Student: What surface does this minibinder cover on its target, an AlwI family type II restriction endonuclease from Helicobacter?

Tutor: A mostly helical patch, where aliphatic and aromatic side chains lie among charged ones. The structures and binding changes here all come from computation, and none is an experimental observation.

Student: Here is the target, possibly one domain of the enzyme: MFATQYSKEQIYHELSVLTSKNKTSKDEILRFIPEPVRFEFLTTIALRQHFKDLEVMPNYSIDDEGLPKCFAGGNKPDIVCKDKESESIIEVSLICGRGQVNNELLPITRHLKEMIESLKDSPTKLCYFAIFIAPKIYEDSKIYVEFIKYKENLDIKNLEILEFIQNIKIAYKQDKTIKNLCKKKG

And here is the 69-residue starting binder: DDDEFIDAFMEFLRVYARLAPSGSAELDAAYEYYKDFALNYLDKASDAEKRAVVEEMRRDVERFKRKLQ

Modelled complex:
Amino acid sequence: MFATQYSKEQIYHELSVLTSKNKTSKDEILRFIPEPVRFEFLTTIALRQHFKDLEVMPNYSIDDEGLPKCFAGGNKPDIVCKDKESESIIEVSLICGRGQVNNELLPITRHLKEMIESLKDSPTKLCYFAIFIAPKIYEDSKIYVEFIKYKENLDIKNLEILEFIQNIKIAYKQDKTIKNLCKKKG
Amino acid sequence: DDDEFIDAFMEFLRVYARLAPSGSAELDAAYEYYKDFALNYLDKASDAEKRAVVEEMRRDVERFKRKLQ
Repeated sequence: MFATQYSKEQIYHELSVLTSKNKTSKDEILRFIPEPVRFEFLTTIALRQHFKDLEVMPNYSIDDEGLPKCFAGGNKPDIVCKDKESESIIEVSLICGRGQVNNELLPITRHLKEMIESLKDSPTKLCYFAIFIAPKIYEDSKIYVEFIKYKENLDIKNLEILEFIQNIKIAYKQDKTIKNLCKKKG
Repeated sequence: DDDEFIDAFMEFLRVYARLAPSGSAELDAAYEYYKDFALNYLDKASDAEKRAVVEEMRRDVERFKRKLQ
């Protein structure tokens, strides 16, 4: 599994590369993976490395060598995560501007509602949430997630890539679950 | 286009948030309608349908803003 091939420090570096202007990886393998797919791949690895009992289910296909292929087409759902206490959707996007609400957060809201509805008859009491990760979070995106929590009682967390890196480091050191990423620590 | 819809929708949410303490069935019904369109129909709608909803939403925003005066 590629999660064991890269150190945590290499993953942090490669995620931070996606915040740069050129987003060019110097890694002999990752440099050939298109940036949106690379972001999803790196995020999958990061989640697996930092949360030991977490099932991480990315939605890209892989080739015979275990590397992600290009997009499968259609709707491109990113990552579903499950552990004993939660089921969550992790969406990653390189969009930094006004397209975030329309292209990402509205579909995320729909997918989260569908996930909750499909599990409503389960006897298991799970926490459901979504995390949206981008290099920068546009102001409308901040307003949107606060409003949706207020009006629809849906938990959607915006994280910049650098915040994500910091939060998974903290969660790993404190032996916390993925649910901790949805919470703000003061 | 989708940018125009999002601008109108975000303005509606801002107006709704300011009026929500007063509450009204009309305001809540408008919210449910535009939310449903955003979540379930925006990606399927024609350009003409999107423009019609944007115009309707902007008229509602202006009507509701008068209640803030």

How do they meet?

Tutor: The binder's first helix runs from target Val101 and Asn102 past Ile143 to Phe147 and Lys151. Its second reaches Leu106, Thr109, Arg110 and Glu152. We judge each mutant against the parent, meaning the best design so far.

Student: Hypothetically, would A17P make the binder worse or better at binding?

Tutor: Far better, by prediction, so it enters the parent. Ala17 in the first helix has no lasting contact, whereas proline rests against target Phe147 and Tyr150. Binder Arg14, Tyr16 and Tyr31 also gain packing against Ile143, Tyr150 and Glu152 respectively, though Asp2 loses its packing with Asn102. Proline often disturbs helices, but here it may help seat the neighbouring side chains.

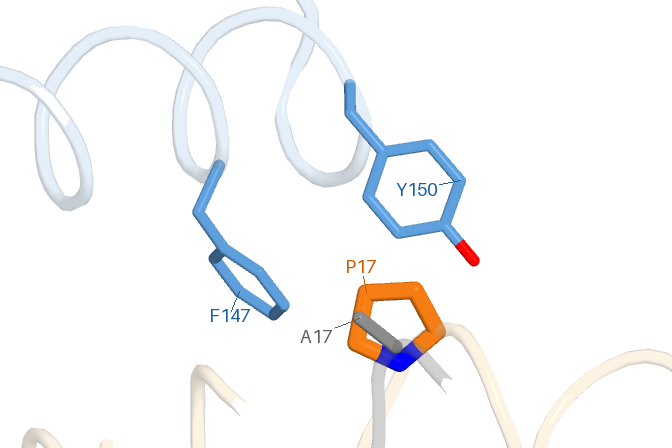
A17P beside target Phe147 and Tyr150, with the old side chain gray, the new one orange and target residues blue. The close-ups each come from a single predicted structure, whose polar contacts are dashed; only those that persist from model to model count as bonds in the text.

Student: Is the L13I mutant an improvement over the parent?

Tutor: No, it is predicted to be on par, so leucine stays. Both isomers lie against target Tyr144 and Phe147, suggesting that either shape serves. Binder Pro17 loses its contacts with Phe147 and Tyr150 at no clear cost, so those alone may not explain proline's benefit.

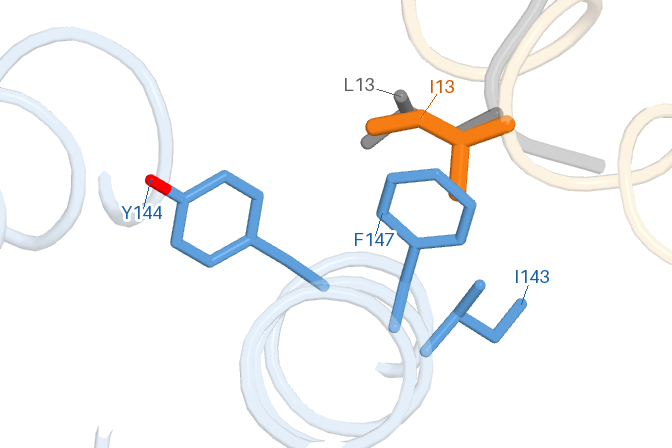
L13I with target Ile143, Tyr144 and Phe147.

Student: Is N40D expected to enhance or reduce affinity?

Tutor: Neither, and the parent stands. Asn40 in the second helix only grazes target Arg110, while aspartate forms a salt bridge with it, and binder Leu39 and Leu42 gain packing. However, the binder loses the Arg14 bridge to Asp140, the Tyr16 hydrogen bond to Lys151 and the Pro17 contact with Phe147. Gains and losses may cancel.

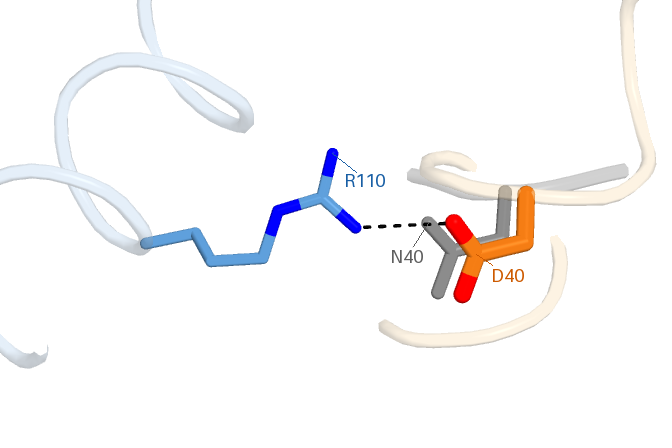
N40D near target Arg110, with the old binder laid onto the new pose.

Student: Would L13F make binding worse or better?

Tutor: Far worse, the prediction says, so it is dropped. Leucine sits against target Tyr144 and Phe147, but with phenylalanine the binder cannot be placed reliably. The ring may be too bulky, though there are no trustworthy new contacts to check.

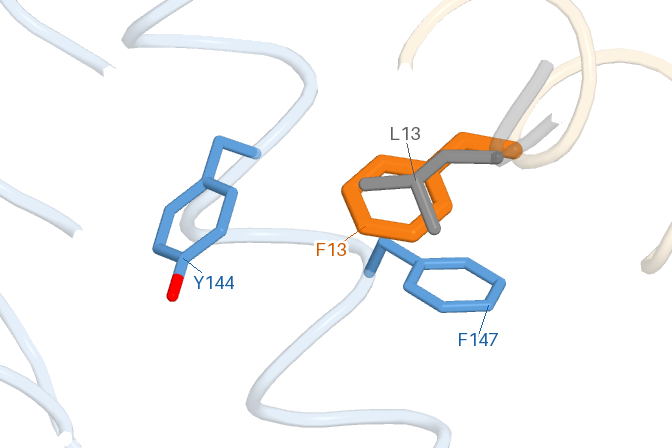
L13F with target Tyr144 and Phe147.

Student: Does K35R improve on the parent?

Tutor: Yes, it is a predicted improvement, and we keep it. Lysine and arginine at this second-helix position both form a salt bridge with target Glu152, and both sit near the similarly positive Lys113. Lysine's packing against Glu152 goes, but so does an unfavorable approach of binder Glu32 to that glutamate. Less repulsion, or arginine's broader charged group, could account for the gain.

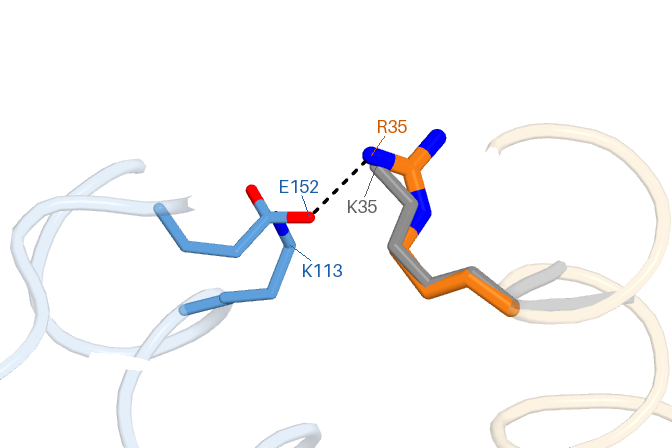
K35R with target Lys113 and Glu152.

Student: Should we expect A38T to raise or lower affinity?

Tutor: Expect it to lower affinity, so alanine remains. Both residues touch target Leu106 from the second helix, and the contacts leave the loss unexplained. Threonine is larger, more polar and less suited to helices, any of which could matter beside a leucine.

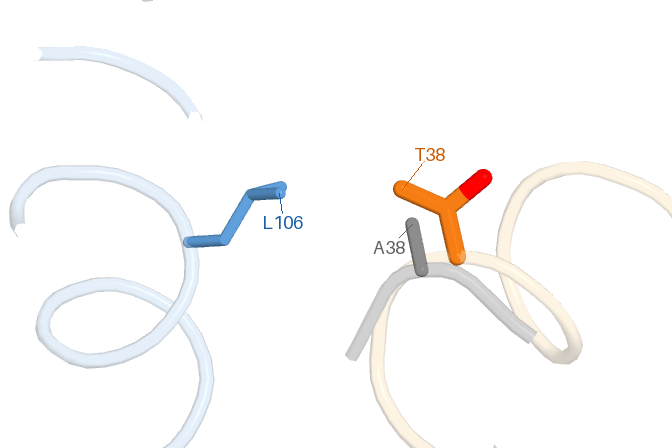
A38T beside target Leu106.

Student: With Arg35 now in the parent, would L13F bind worse or better?

Tutor: Far worse in the prediction, and it is set aside again. This time phenylalanine has a pose, meeting target Tyr144 and Phe147 just as leucine does. Having the same neighbours does not guarantee the same fit, and I infer that the space suits a smaller aliphatic group.

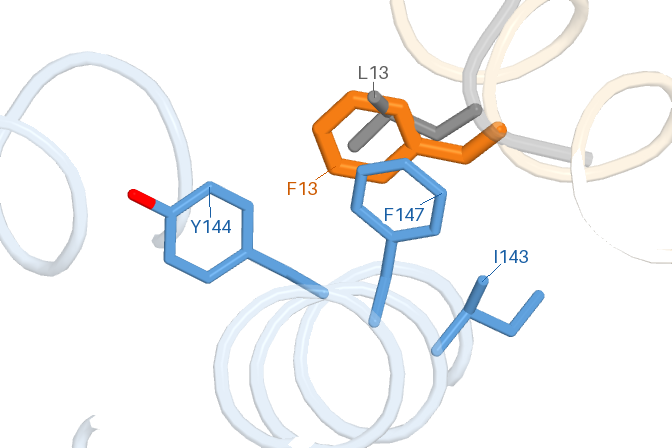
L13F with target Ile143, Tyr144 and Phe147.

Student: Is I6T an improvement?

Tutor: No, it is computed to be level, so the parent keeps isoleucine. Threonine preserves the first helix's contacts with target Val101 and Asn102. Both side chains branch close to the backbone, and this partly polar spot seems to accept a hydroxyl.

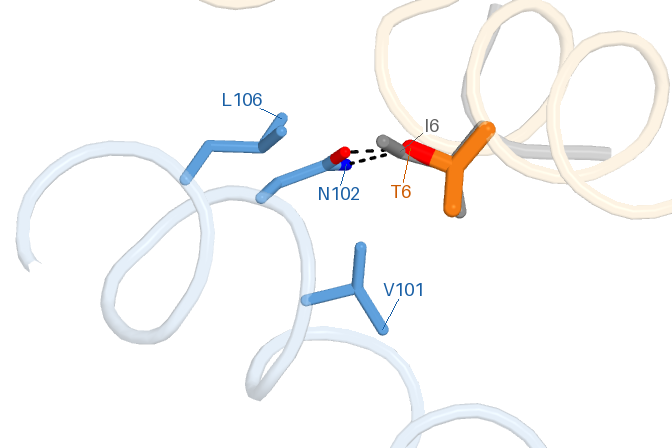
I6T with target Val101, Asn102 and Leu106.

Student: Is L39V expected to strengthen or weaken affinity?

Tutor: Neither, and leucine stays. From the second helix, leucine reaches target Leu106, Thr109 and Lys113, while the shorter valine touches Thr109 and Arg110. Both keep a backbone hydrogen bond to Arg110, which may help explain the tolerance.

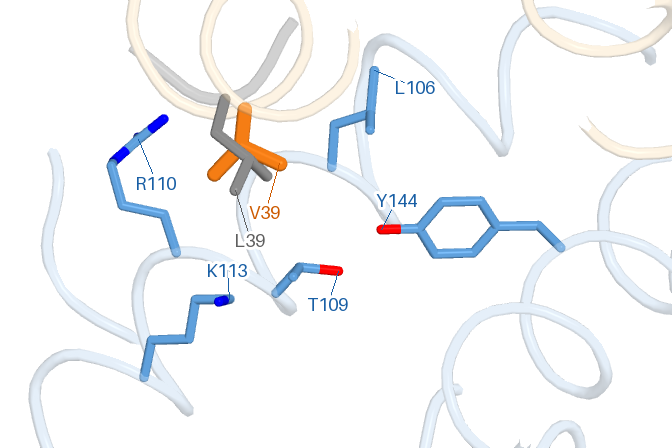
L39V with target Leu106, Thr109, Arg110, Lys113 and Tyr144.

Student: Hypothetically, would Y31K hurt binding or help it?

Tutor: It is predicted to hurt badly, so it goes no further. Tyr31 in the second helix lies against target Phe147, Lys151 and Glu152, and hydrogen bonds to that glutamate. The lysine mutant yields no dependable pose. Lysine could in principle pair with Glu152, but it probably cannot replace the ring's broad packing surface.

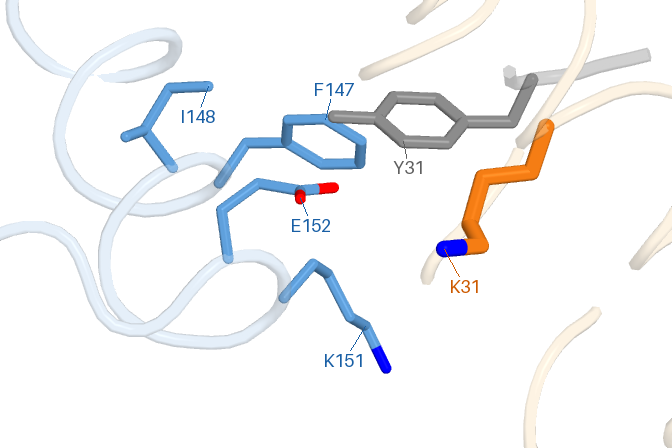
Y31K with target Phe147, Ile148, Lys151 and Glu152.

Student: Does R63K beat the parent?

Tutor: No, they are predicted to be about equal, and arginine stays. Position 63 is in the third helix, where neither residue makes a sustained contact with the target. The charge is also conserved, so little change makes sense.

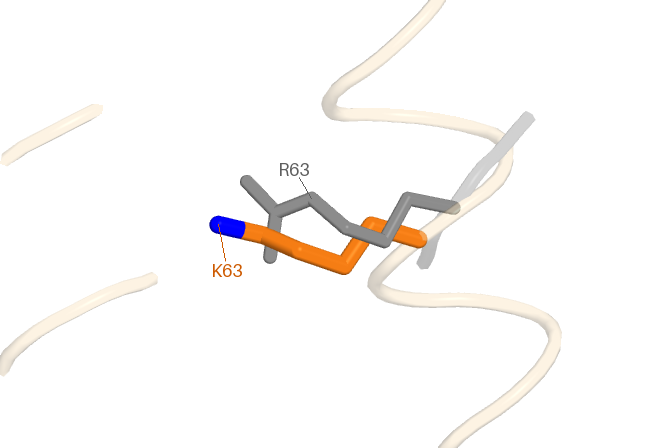
R63K, with no target residue close enough to be drawn.

Student: Is D28E expected to enhance or reduce affinity?

Tutor: It is expected to enhance it, and it joins the parent. Both acids form a salt bridge from the second helix to target Lys151, so no new partner explains the gain. Glutamate's extra carbon may allow a more comfortable bridge, and it generally suits helices better than aspartate.

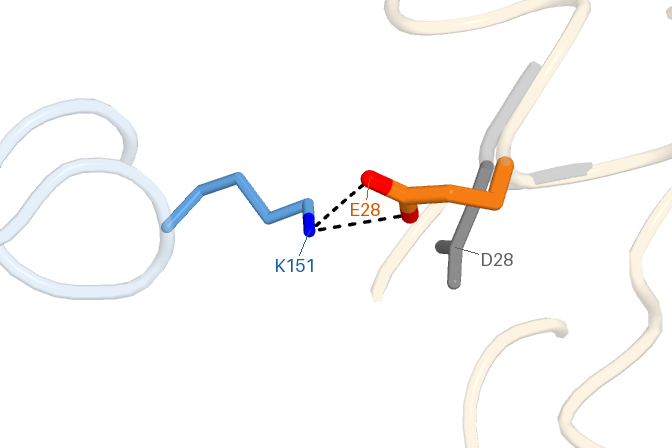
D28E with target Lys151.

Student: Would D2N+N40Y together make binding worse or better?

Tutor: Better, by prediction, and both swaps carry forward. At the start of the first helix, Asn2 sheds aspartate's charge but retains its packing and hydrogen bond with target Asn102. Tyr40 settles against target Arg110, which asparagine only brushes. Aromatic rings often pair well with arginine, but since the swaps arrive together, neither can take the credit.

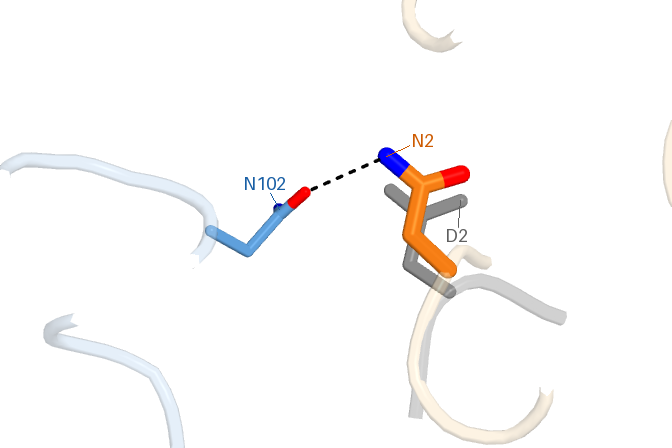
The D2N swap beside target Asn102.

Student: Is L13I an improvement on this newer parent?

Tutor: No, it is predicted to be on par, so we retain leucine. Isoleucine again keeps the contacts with target Tyr144 and Phe147. Binder Tyr16 loses its hydrogen bond to Lys151, suggesting that this bond is not decisive.

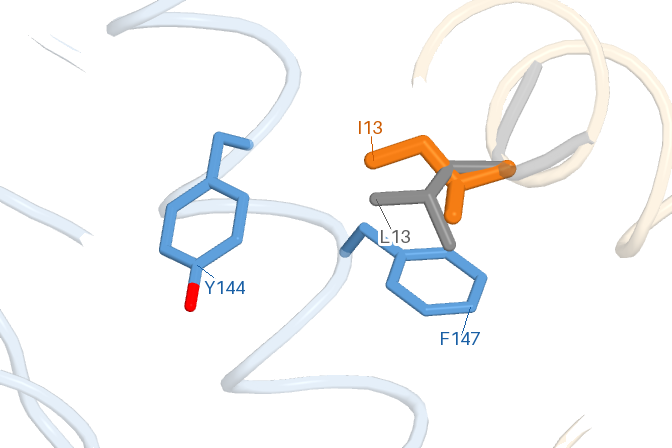
L13I with target Tyr144 and Phe147.

Student: What is expected of M10G, higher affinity or lower?

Tutor: Much lower affinity is expected, so methionine stays. Met10 extends from the first helix among target Val101, Asp140, Ile143 and Tyr144, and glycine holds none of those contacts. Removing the side chain probably leaves a gap between the two proteins, and glycine may also loosen the helix.

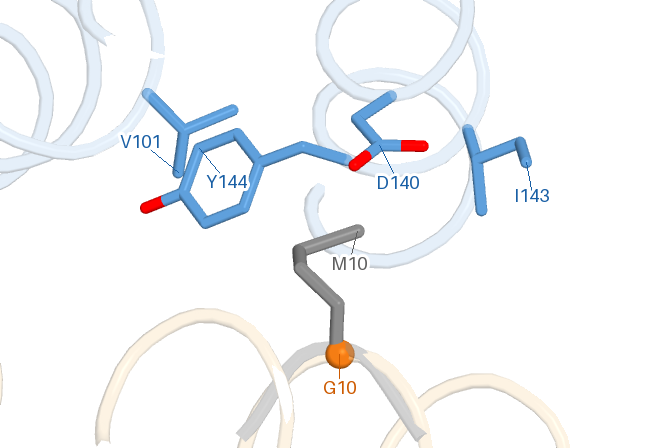
M10G with target Val101, Asp140, Ile143 and Tyr144.

Student: Would Y40L make the binder worse or better?

Tutor: Neither, according to the prediction, and tyrosine remains. Leucine makes only glancing contact with target Arg110, where tyrosine rests against it. The ring therefore seems dispensable, another reason not to attribute the double swap's gain to it alone.

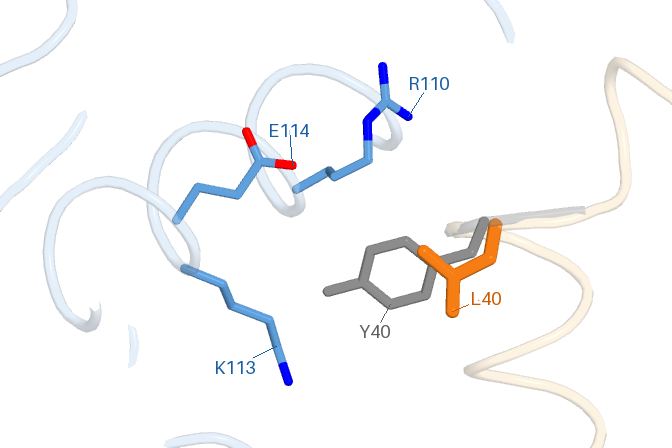
Y40L with target Arg110, Lys113 and Glu114.

Student: Is R14L+R35D an improvement over the parent?

Tutor: No, it is a large predicted step backward, and neither swap is kept. Arg14 forms a salt bridge with target Asp140 and leans on Ile143, while Arg35 bridges to Glu152. Neither replacement keeps hold of the target, and the binder shifts. It also loses Met10's contact with Val101, Tyr16's hydrogen bond to Lys151 and Tyr31's packing against Glu152. Removing both bridges is a plausible cause, and Asp35 may repel Glu152, but we cannot divide the blame.

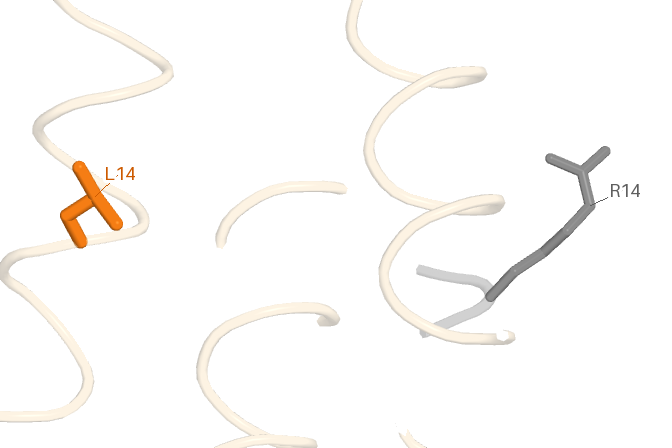
The R14L swap with the old binder laid onto the new pose and no target residue close enough to be drawn.

Student: Which design is best overall?

Tutor: The one carrying D2N+A17P+D28E+K35R+N40Y. It is predicted to bind far better than the start, and its interface is modelled with confidence.

Its sequence is: DNDEFIDAFMEFLRVYPRLAPSGSAELEAAYEYYRDFALYYLDKASDAEKRAVVEEMRRDVERFKRKLQ

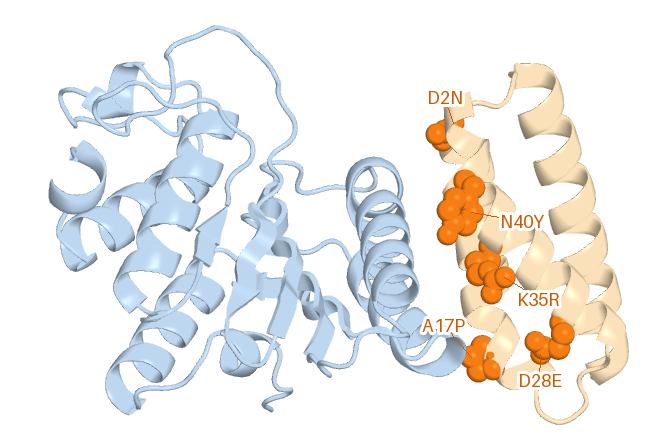
The whole final complex, with the target pale blue, the binder pale orange and side chains that differ from the start as orange spheres.

Student: So what does this target want from a binder?

Tutor: The predictions favor well-fitted nonpolar side chains across the target's Val101, Ile143, Tyr144 and Phe147. On the binder, that means a long one such as methionine at 10, leucine or isoleucine at 13, and a tyrosine at 31 that also bonds to Glu152. Small alanine suits position 38, against target Leu106. Proline is strongly favored over alanine at 17, although it has no steady contact in the final model and may act indirectly.

Around that packing, they favor complementary charges: binder Glu28 for Lys151, Arg35 for Glu152 and, with less direct evidence, Arg14 for Asp140. Binder Asp7 also pairs with Arg98, and Tyr16 lies against Phe147, Tyr150 and Lys151, but neither is tested by a swap. Asn2 and Tyr40 are favored as a pair, while positions 6, 39, 40 and 63 tolerate the alternatives tried.

The changes to avoid, on these predictions, are glycine at 10, phenylalanine at 13, lysine at 31, threonine at 38, and replacing the arginines at 14 and 35 together with leucine and aspartate.